Client: The target is the molybdopterin synthase sulfur carrier subunit: MTTIRVVLPAPLRTMVGLEREVDVTVQGEVTQRAVLDVLEREYPALLGTIRGRADGRRRAFIRFFACEEDLSHEDPDAPLPEAVVAGREPYIVLGAMAGG

The starting nanobody, numbered sequentially along its chain, is: QVQLVESGGGLVQAGDSLRVSCAGSGFTFSTNMLGWFRQAPGKEREFVASIDDKGSTDYADSVRGRFTISRDNAESMMYLQMNSLKPEDTAVYYCAAVDYSPYRRHGIEPKVYWGQGTQVTVSS

In silico complex, binder last:
């Protein structure tokens, strides 16, 4: 069981009533997909805002960062960097507002 | 000062093609993710197409196969080629640019820049 620090963009934080970071607990291998799956399960209001509900693909203008690297085009099933898994660095969801 | 200016909108018939353009200035065009959004009367603005700084594209399902996004970084231009237009494509089309510099510890969220929009009207 691994606790991951997740940073959400301000509009999404406001939507779910969170402050700066949210902790997400992942069982098993820590990947981008695993973190996002738990996040959406814990906060159902986020469904469809980060990934498409039907296809599970990253929404346009959403980017994923960790350790100052853009992970948005990495394999979503690849392990996250050790610093993220250790809790030293956050997993960051950046998002431009897409439409009204 | 950052500016995005759309052009090329107009009135066309169903089945026609139209190309809209977006001219960018006041920022580093080549490092931005770019996109087209549209808003029909009484509806929320919706995503149409995007192209990132590496040329990877994405499309809304409603336009996939009919619309093509492209960018010309040397001229700071982005285009949307719209083929097989339908009445439901009628909307104001907005270009957008997002600066995805590495995360900054200043607490500043990425800023989205929007154009003023260009009207596309498709009559049956």
């Amino acid at each position: 069981m691994t606790t991951i620090r997740v940073v959400l963009p301000a509009p999404l934080r406001t939507m779910v009533g969170l402050e700066r970071e949210v902790d997400v607990t992942v069982q098993g291998e820590v990947t981008q997909r695993a973190v996002l799956d738990v996040l959406e399960r814990e906060y159902p209001a986020l469904l469809g805002t980060i990934r498409g509900r039907a296809d599970g693909r990253r929404r346009a203008f959403i980017r994923f960062f960790a350790c100052e690297e853009d992970l948005s085009h990495e394999d979503p099933d690849a392990p996250l960097p050790e610093a993220v898994v250790a809790g030293r660095e956050p997993y960051i969801v950046l998002g431009a507002m897409a439409g009204g | 000062q950052v500016q995005l200016v759309e052009s090329g909108g107009g009135l066309v018939q169903a089945g026609d093609s139209l190309r809209v353009s977006c001219a960018g200035s006041g920022f580093t065009f080549s490092t931005n993710m770019l996109g087209w959004f549209r808003q029909a009367p009484g509806k929320e603005r919706e995503f149409v197409a995007s192209i990132d700084d590496k040329g990877s594209t994405d499309y809304a399902d409603s336009v996939r196969g009919r619309f093509t996004i492209s960018r010309d970084n040397a001229e700071s231009m982005m285009y949307l080629q719209m083929n097989s237009l339908k009445p439901e494509d009628t909307a104001v089309y907005y270009c957008a640019a997002v600066d995805y510099s590495p995360y900054r510890r200043h607490g500043i969220e990425p800023k989205v820049y929007w154009g003023q929009g260009t009207q596309v009207t498709v009559s049956s």

Consultant: None of these binders has been made or tested, so every structure and binding effect is a prediction.

Client: What does p.Asp52Asn/p.Val98Ala/p.Tyr103Leu/p.Pro110Tyr do? In the binder, Asp52 of CDR2 forms a salt bridge with the target's Arg63. In CDR3, Val98 rests on target Phe61 and Ala96, Tyr103 meets target Ile92, and Pro110 has no stable partner.

Consultant: This variant is expected to hurt, and we keep the starting design. It cannot be placed on the target with confidence, so I cannot describe new contacts. Removing a charge and shrinking two contacting side chains may cost too much, but no single replacement can be blamed.

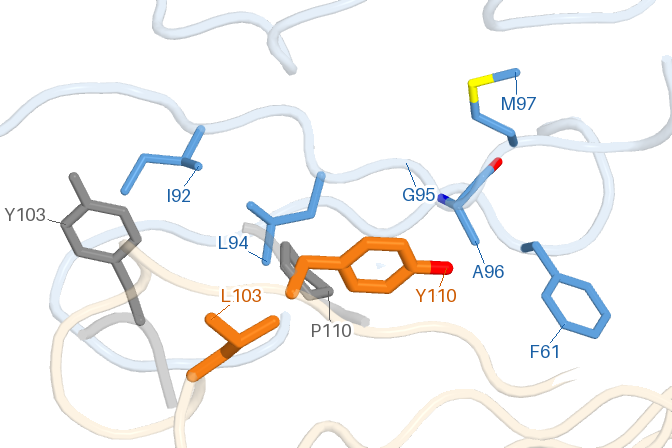
The p.Pro110Tyr and p.Tyr103Leu replacements, laid onto the earlier pose by target Phe61, Ile92 and Leu94 to Met97, with old side chains gray, new ones orange and target residues blue. The close-ups each come from a single predicted structure, whose polar contacts are dashed; only those that persist from model to model count as bonds in the text.

Client: What about p.Met33Glu? This CDR1 methionine lies against the target's Phe61 and Arg63.

Consultant: It is expected to help greatly, and becomes the best design so far. Glu33 still touches target Phe61, but adds a hydrogen bond to its backbone and a salt bridge with Arg63. Glutamate probably suits this spot because it offers similar reach with a charged tip that satisfies both partners.

The pose also shifts. Binder Asp52 now pairs with target Arg58, Lys54 reaches target His73, and Phe37 trades target Ala98 for Met97, while binder Glu109 loses its salt bridge to target Arg13.

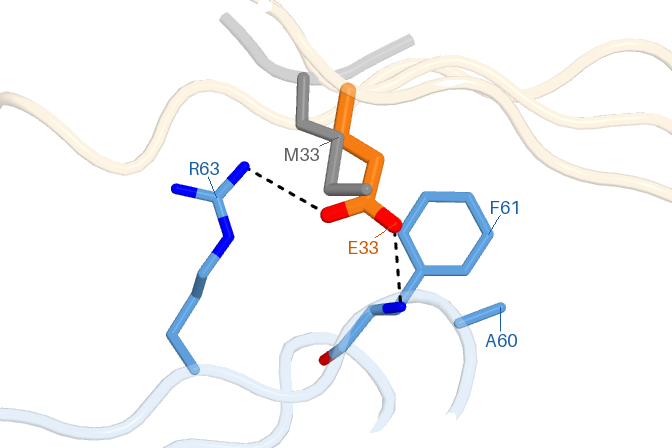
The p.Met33Glu replacement beside target Ala60, Phe61 and Arg63.

Client: With Glu33 in place, how does p.Val112Gln fare? The CDR3 valine sits against target Ala96 and Met97.

Consultant: I expect no real change, so it is not adopted. Gln112 only grazes target Ala96, Met97 and Ala98, and binder Tyr100 and Pro110 lose touch with target Ala96. The valine's contacts here seem dispensable.

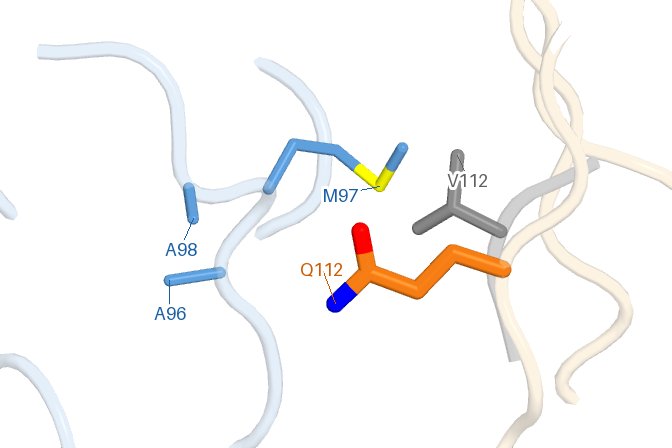
The p.Val112Gln replacement near target Ala96, Met97 and Ala98.

Client: And p.Tyr103Trp? In this pose the binder's tyrosine covers target Phe65, Ile92 and Leu94.

Consultant: That is expected to hurt, so tyrosine stays. Tryptophan reaches the same three residues, but contacts rearrange elsewhere. Binder Ser50 leaves target Phe61 and Phe37 leaves target Met97, for example, while Glu109 regains target Arg13. The larger ring may disturb how the binder sits without finding additional partners.

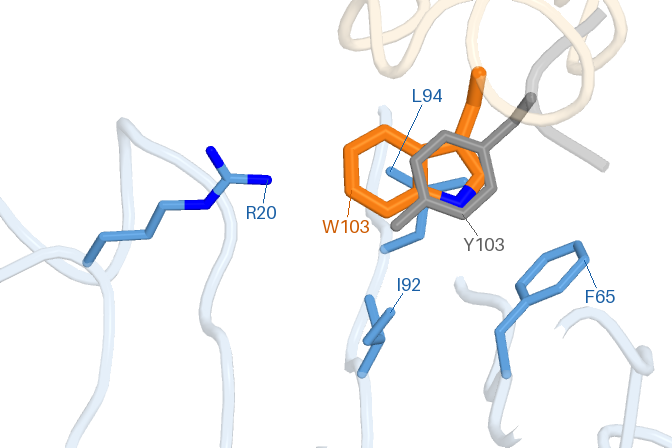
The p.Tyr103Trp replacement with target Arg20, Phe65, Ile92 and Leu94.

Client: What happens with p.Asp53Arg? This CDR2 aspartate makes a salt bridge to target Arg63.

Consultant: Expect it to hurt badly; it is dropped. No reliable binding arrangement emerges. The likely cause is the charge reversal, which removes an attraction and brings a positive side chain toward the target's positive Arg63.

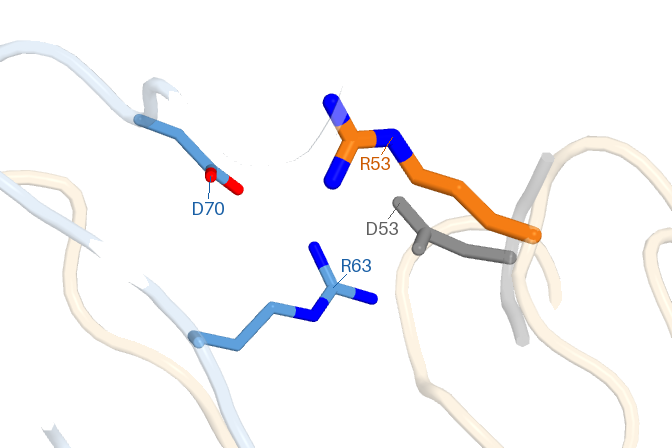
The p.Asp53Arg replacement with target Arg63 and Asp70.

Client: How about p.Ile108Tyr, in CDR3? The isoleucine has no consistent contact with the target.

Consultant: This one is expected to help, and the best design so far now carries Glu33 and Tyr108. The tyrosine just brushes target Arg20 and Leu94, and the binder's framework Phe47 gains contact with target Phe61. The ring might steady the loop at the interface edge, but such light contacts do not really explain the gain.

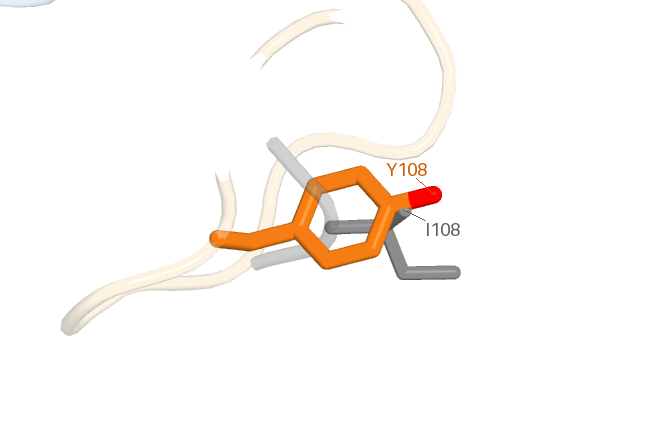
The p.Ile108Tyr replacement, with no target residue close enough to draw.

Client: Consider p.Asp52Trp/p.Tyr103Phe/p.His106Glu/p.Pro110Phe. Binder Asp52 has a salt bridge to target Arg58 and a hydrogen bond to His73. Tyr103 lies on target Phe65 and Leu94, His106 has no steady partner, and Pro110 rests on target Leu94, Gly95 and Ala96.

Consultant: Together they are expected to hurt severely, and none is kept. The pose moves, and Trp52 lies against target Arg63, Asp70 and His73 without the aspartate's polar bonds. Phe103 only skims target Leu94, Glu106 skims target Arg20, and Phe110 retains the proline's partners. Binder Arg64 also comes near the like-charged target Arg57. Lost polar bonds and weaker packing could both contribute, but their shares cannot be separated.

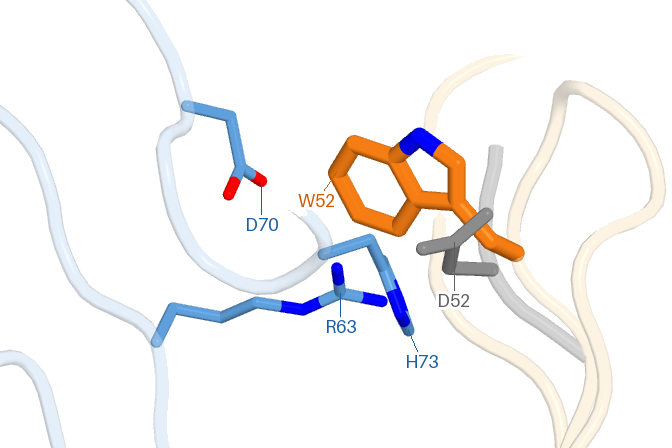
The p.Asp52Trp replacement with target Arg63, Asp70 and His73, the old binder laid onto the new pose.

Client: What of p.Tyr100Phe? This CDR3 tyrosine hydrogen-bonds to the backbone of target Phe61 and leans on Arg63 and Leu94.

Consultant: The expected effect is neutral, and we keep tyrosine. Phe100 gives up the hydrogen bond but nestles among target Phe61, Arg63, Leu94 and Ala96. Binder His106 and Tyr108 gain some packing, while Phe47 loses target Phe61. The added nonpolar contact plausibly offsets the missing hydroxyl.

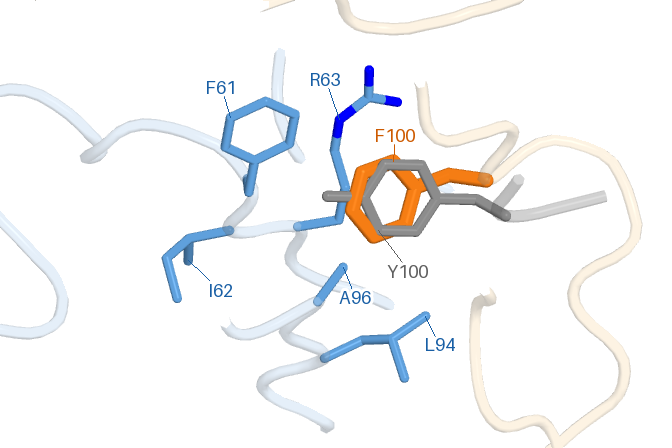
The p.Tyr100Phe replacement among target Phe61, Ile62, Arg63, Leu94 and Ala96.

Client: And p.Val98Ile, where the binder's valine touches target Phe61 and Ala96?

Consultant: It is expected to hurt a great deal, so valine remains. Ile98 holds on to target Phe61 but loses Ala96. Binder Pro110 also loses target Ala96, and Phe47 loses target Phe61. I infer a tight space, where one extra carbon can push neighboring surfaces apart.

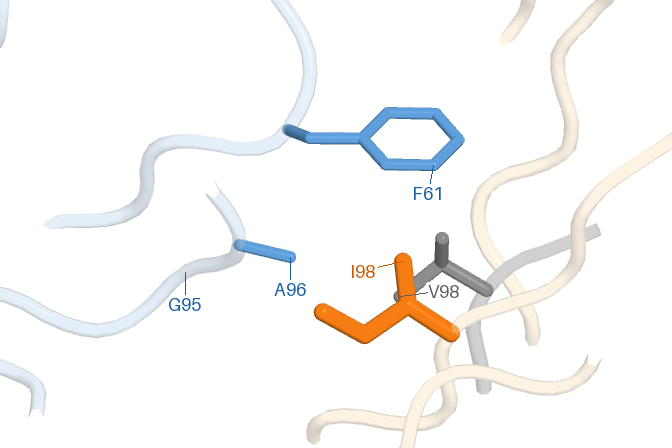
The p.Val98Ile replacement beside target Phe61, Gly95 and Ala96.

Client: What does p.Arg105Phe do? This CDR3 arginine only brushes target Ile92.

Consultant: The replacement is expected to hurt and is set aside. Phe105 finds no lasting partner, and binder Pro110 loses contact with target Leu94. Arginine may favor a useful loop shape or suit an exposed position better, though the contacts say little about why.

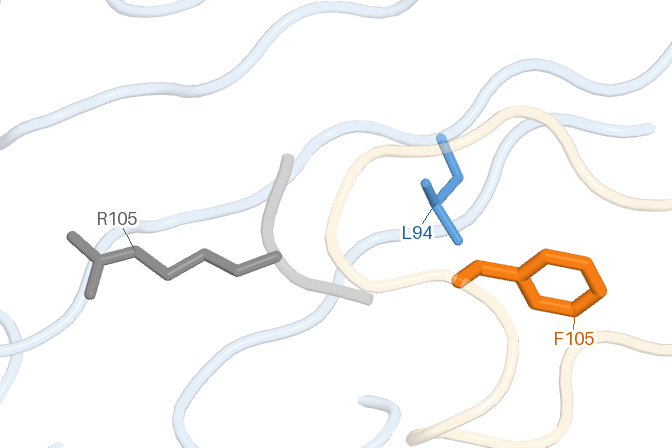
The p.Arg105Phe replacement with target Leu94, the old binder laid onto the new pose.

Client: How does p.Tyr103Trp fare now that Tyr108 is present? Here the binder's Tyr103 contacts target Phe65 and Leu94.

Consultant: In this setting it is expected to hurt heavily, and is not kept. Trp103 touches target Ile92 and Leu94 but misses Phe65. Since the earlier tryptophan variant keeps Phe65 and still falls behind, that loss cannot be the whole reason. A poor fit of the bulkier ring would account for both.

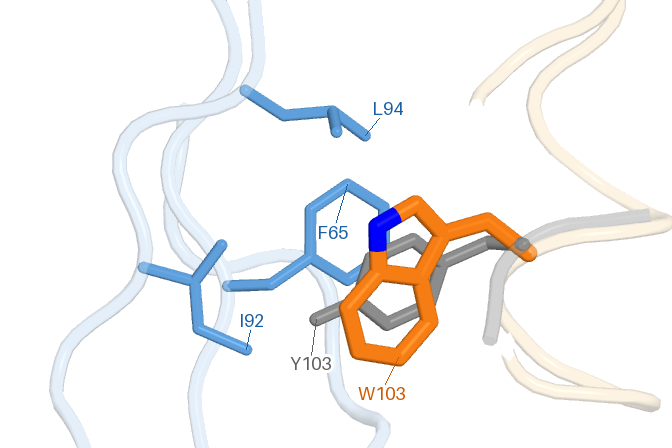
The p.Tyr103Trp replacement against target Phe65, Ile92 and Leu94.

Client: Take p.Tyr103Trp/p.His106Glu/p.Gly107Asn/p.Pro110Leu, all in CDR3. Tyr103 lies on target Phe65 and Leu94, His106 lacks a regular partner, Gly107 grazes target Arg20, and Pro110 covers target Leu94 to Ala96.

Consultant: This combination is expected to hurt substantially, so it is discarded. Trp103, Glu106 and Asn107 make no steady target contact, and Leu110 keeps only target Gly95 and Ala96. Binder Phe47 and Ser50 also leave target Phe61. Replacing both a flexible glycine and a rigid proline may reshape the loop, but tryptophan alone is already costly, so the other replacements cannot be judged.

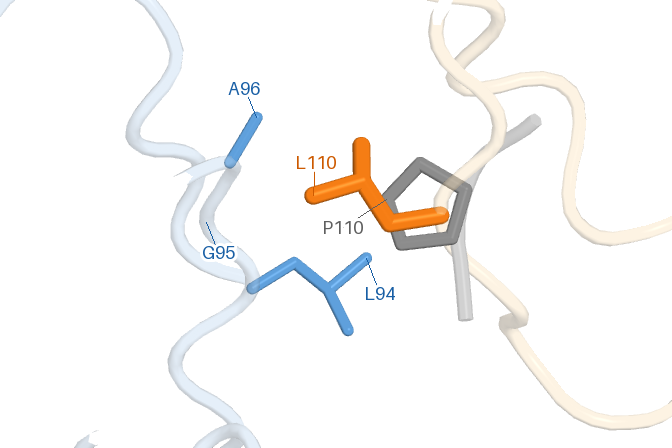
The p.Pro110Leu replacement beside target Leu94, Gly95 and Ala96.

Client: What about p.Leu34Phe in CDR1? The leucine makes only glancing contact with target Phe61.

Consultant: It is expected to make little difference, and is not carried forward. Phe34 is just as marginal a contact, and binder Phe47 loses target Phe61. This side chain probably points mostly into the nanobody, where extra bulk offers the target little.

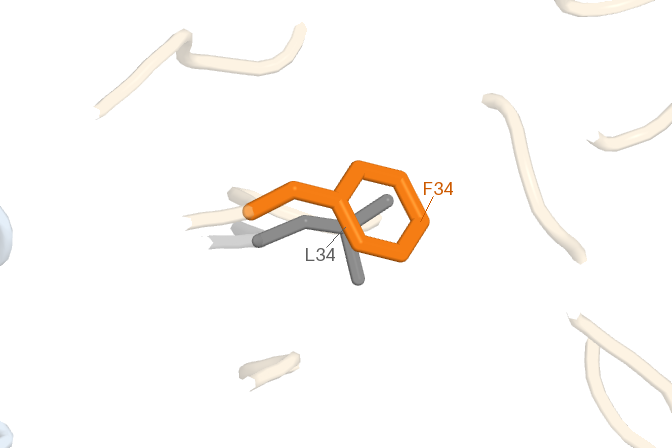
The p.Leu34Phe replacement, with no target residue near enough to show.

Client: And p.Glu33Val? The binder's glutamate packs against target Phe61, hydrogen-bonds to its backbone and pairs with target Arg63.

Consultant: Valine is expected to hurt sharply, so Glu33 stays. Val33 still touches target Phe61 but makes neither polar bond. Binder Tyr103 gains packing and a backbone hydrogen bond with target Glu68, apparently too little to compensate. Methionine and valine both trail glutamate, which suggests that nonpolar contact alone is insufficient here.

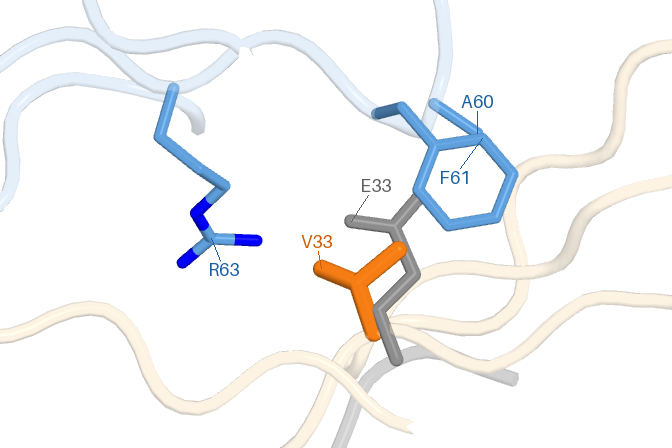
The p.Glu33Val replacement by target Ala60, Phe61 and Arg63.

Client: What is the outlook for p.Pro110His? The binder's proline lies along target Leu94, Gly95 and Ala96.

Consultant: It is expected to hurt considerably, and proline is retained. His110 keeps target Leu94 and Ala96 but loses Gly95. Glycine has no side chain, so a compact proline can probably lie close to that stretch of backbone while stiffening its own loop. A larger, polar histidine would do both less well.

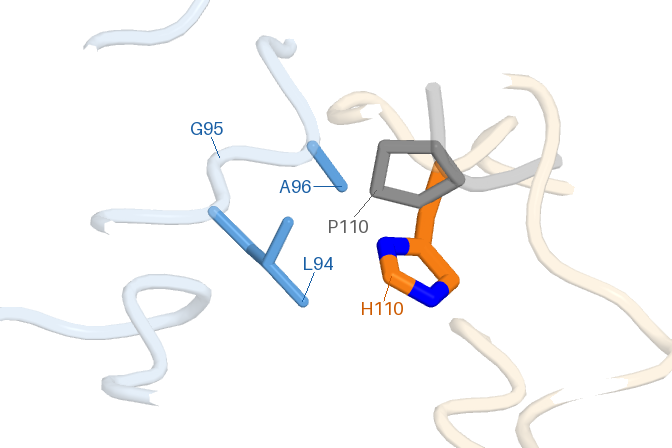
The p.Pro110His replacement along target Leu94, Gly95 and Ala96.

Client: How about p.Lys54Arg/p.Tyr100Phe/p.Pro102Asp/p.Val112Gln? Binder Lys54 rests on target His73. Tyr100 bonds to the backbone of target Phe61 and touches Arg63 and Leu94. Pro102 has no stable contact, and Val112 now only skims target Ala96.

Consultant: This set is expected to help, and all four join the best design so far. Arg54 stays on target His73, and Asp102 makes no steady contact. Phe100 spreads across target Phe61, Arg63, Phe65, Leu94, Gly95 and Ala96. Gln112 packs against target Met97 and hydrogen-bonds to its backbone. Binder Ala96 and Val98 also reach target Met97, although Phe47 and Pro110 each lose a contact.

A closer fit around target Met97 may explain the gain. However, Phe100 and Gln112 are each neutral when tried alone, and the other two have no separate test, so the credit belongs to the group.

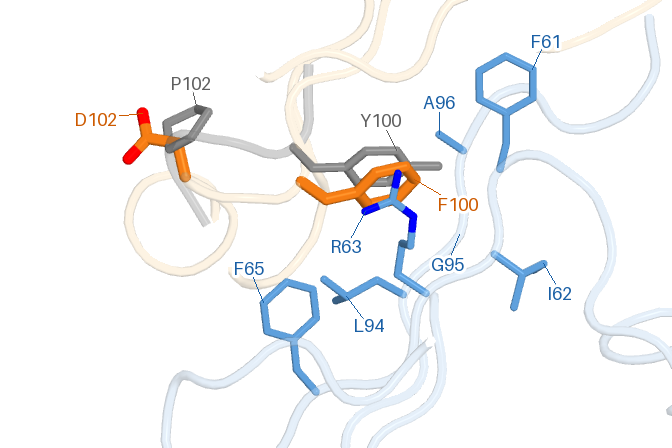
The p.Tyr100Phe and p.Pro102Asp replacements with target Phe61 to Arg63, Phe65 and Leu94 to Ala96.

Client: And p.Asn32Leu? This CDR1 asparagine has no persistent target contact.

Consultant: The expected result is essentially unchanged, so asparagine stays. Leu32 finds no partner either. Binder Gln112 gains target Ala96, while Tyr103 loses target Ile92 and Tyr108 loses target Val7. Position 32 appears to lie outside the working interface.

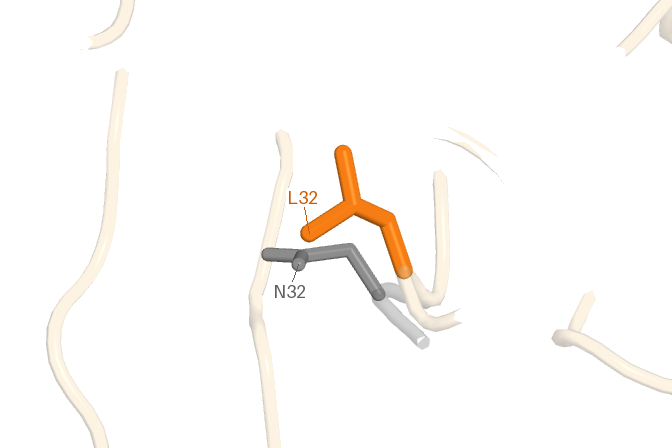
The p.Asn32Leu replacement, with no target residue within drawing range.

Client: Which design is best overall?

Consultant: The one with p.Met33Glu/p.Lys54Arg/p.Tyr100Phe/p.Pro102Asp/p.Ile108Tyr/p.Val112Gln. It is predicted to bind far better than the start, though confidence in its modelled interface is only moderate.

Its sequence is: QVQLVESGGGLVQAGDSLRVSCAGSGFTFSTNELGWFRQAPGKEREFVASIDDRGSTDYADSVRGRFTISRDNAESMMYLQMNSLKPEDTAVYYCAAVDFSDYRRHGYEPKQYWGQGTQVTVSS

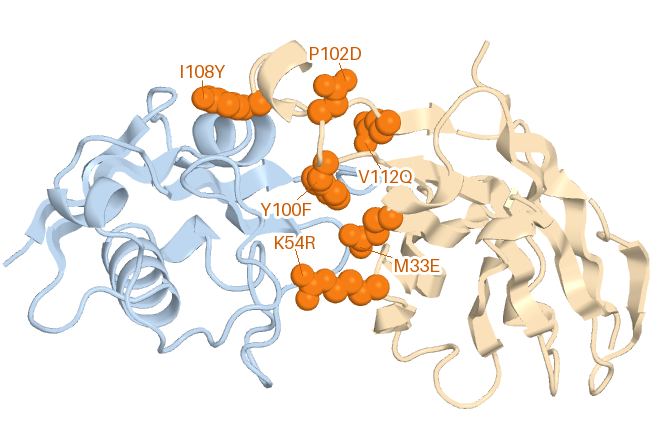
The whole final complex, with the target pale blue, the binder pale orange and side chains that differ from the start as orange spheres.

Client: So what does this target want from a binder?

Consultant: The predictions favor acidic side chains facing target Arg63, supplied by binder Glu33 and Asp53, with Glu33 also bonding to the backbone of target Phe61. Around that, they favor closely fitted nonpolar contact with target Phe61, Phe65, Ile92 and Leu94 to Met97. In the binder, that means valine at 98, phenylalanine or tyrosine at 100, tyrosine at 103 and proline at 110, supported by framework Phe37 and Trp114 on target Met97.

At the edges, they favor keeping binder Arg105 and Tyr108, for less certain reasons. The final model also has binder Asp52 bonding to target His73, Arg104 pairing with target Glu68, and Gln112 bonding to the backbone of target Met97.

The predictions argue against a nonpolar residue at binder position 33, a positive charge at 53, phenylalanine at 105, and larger side chains at 98, 103 or 110, where even modest added bulk seems to spoil the fit.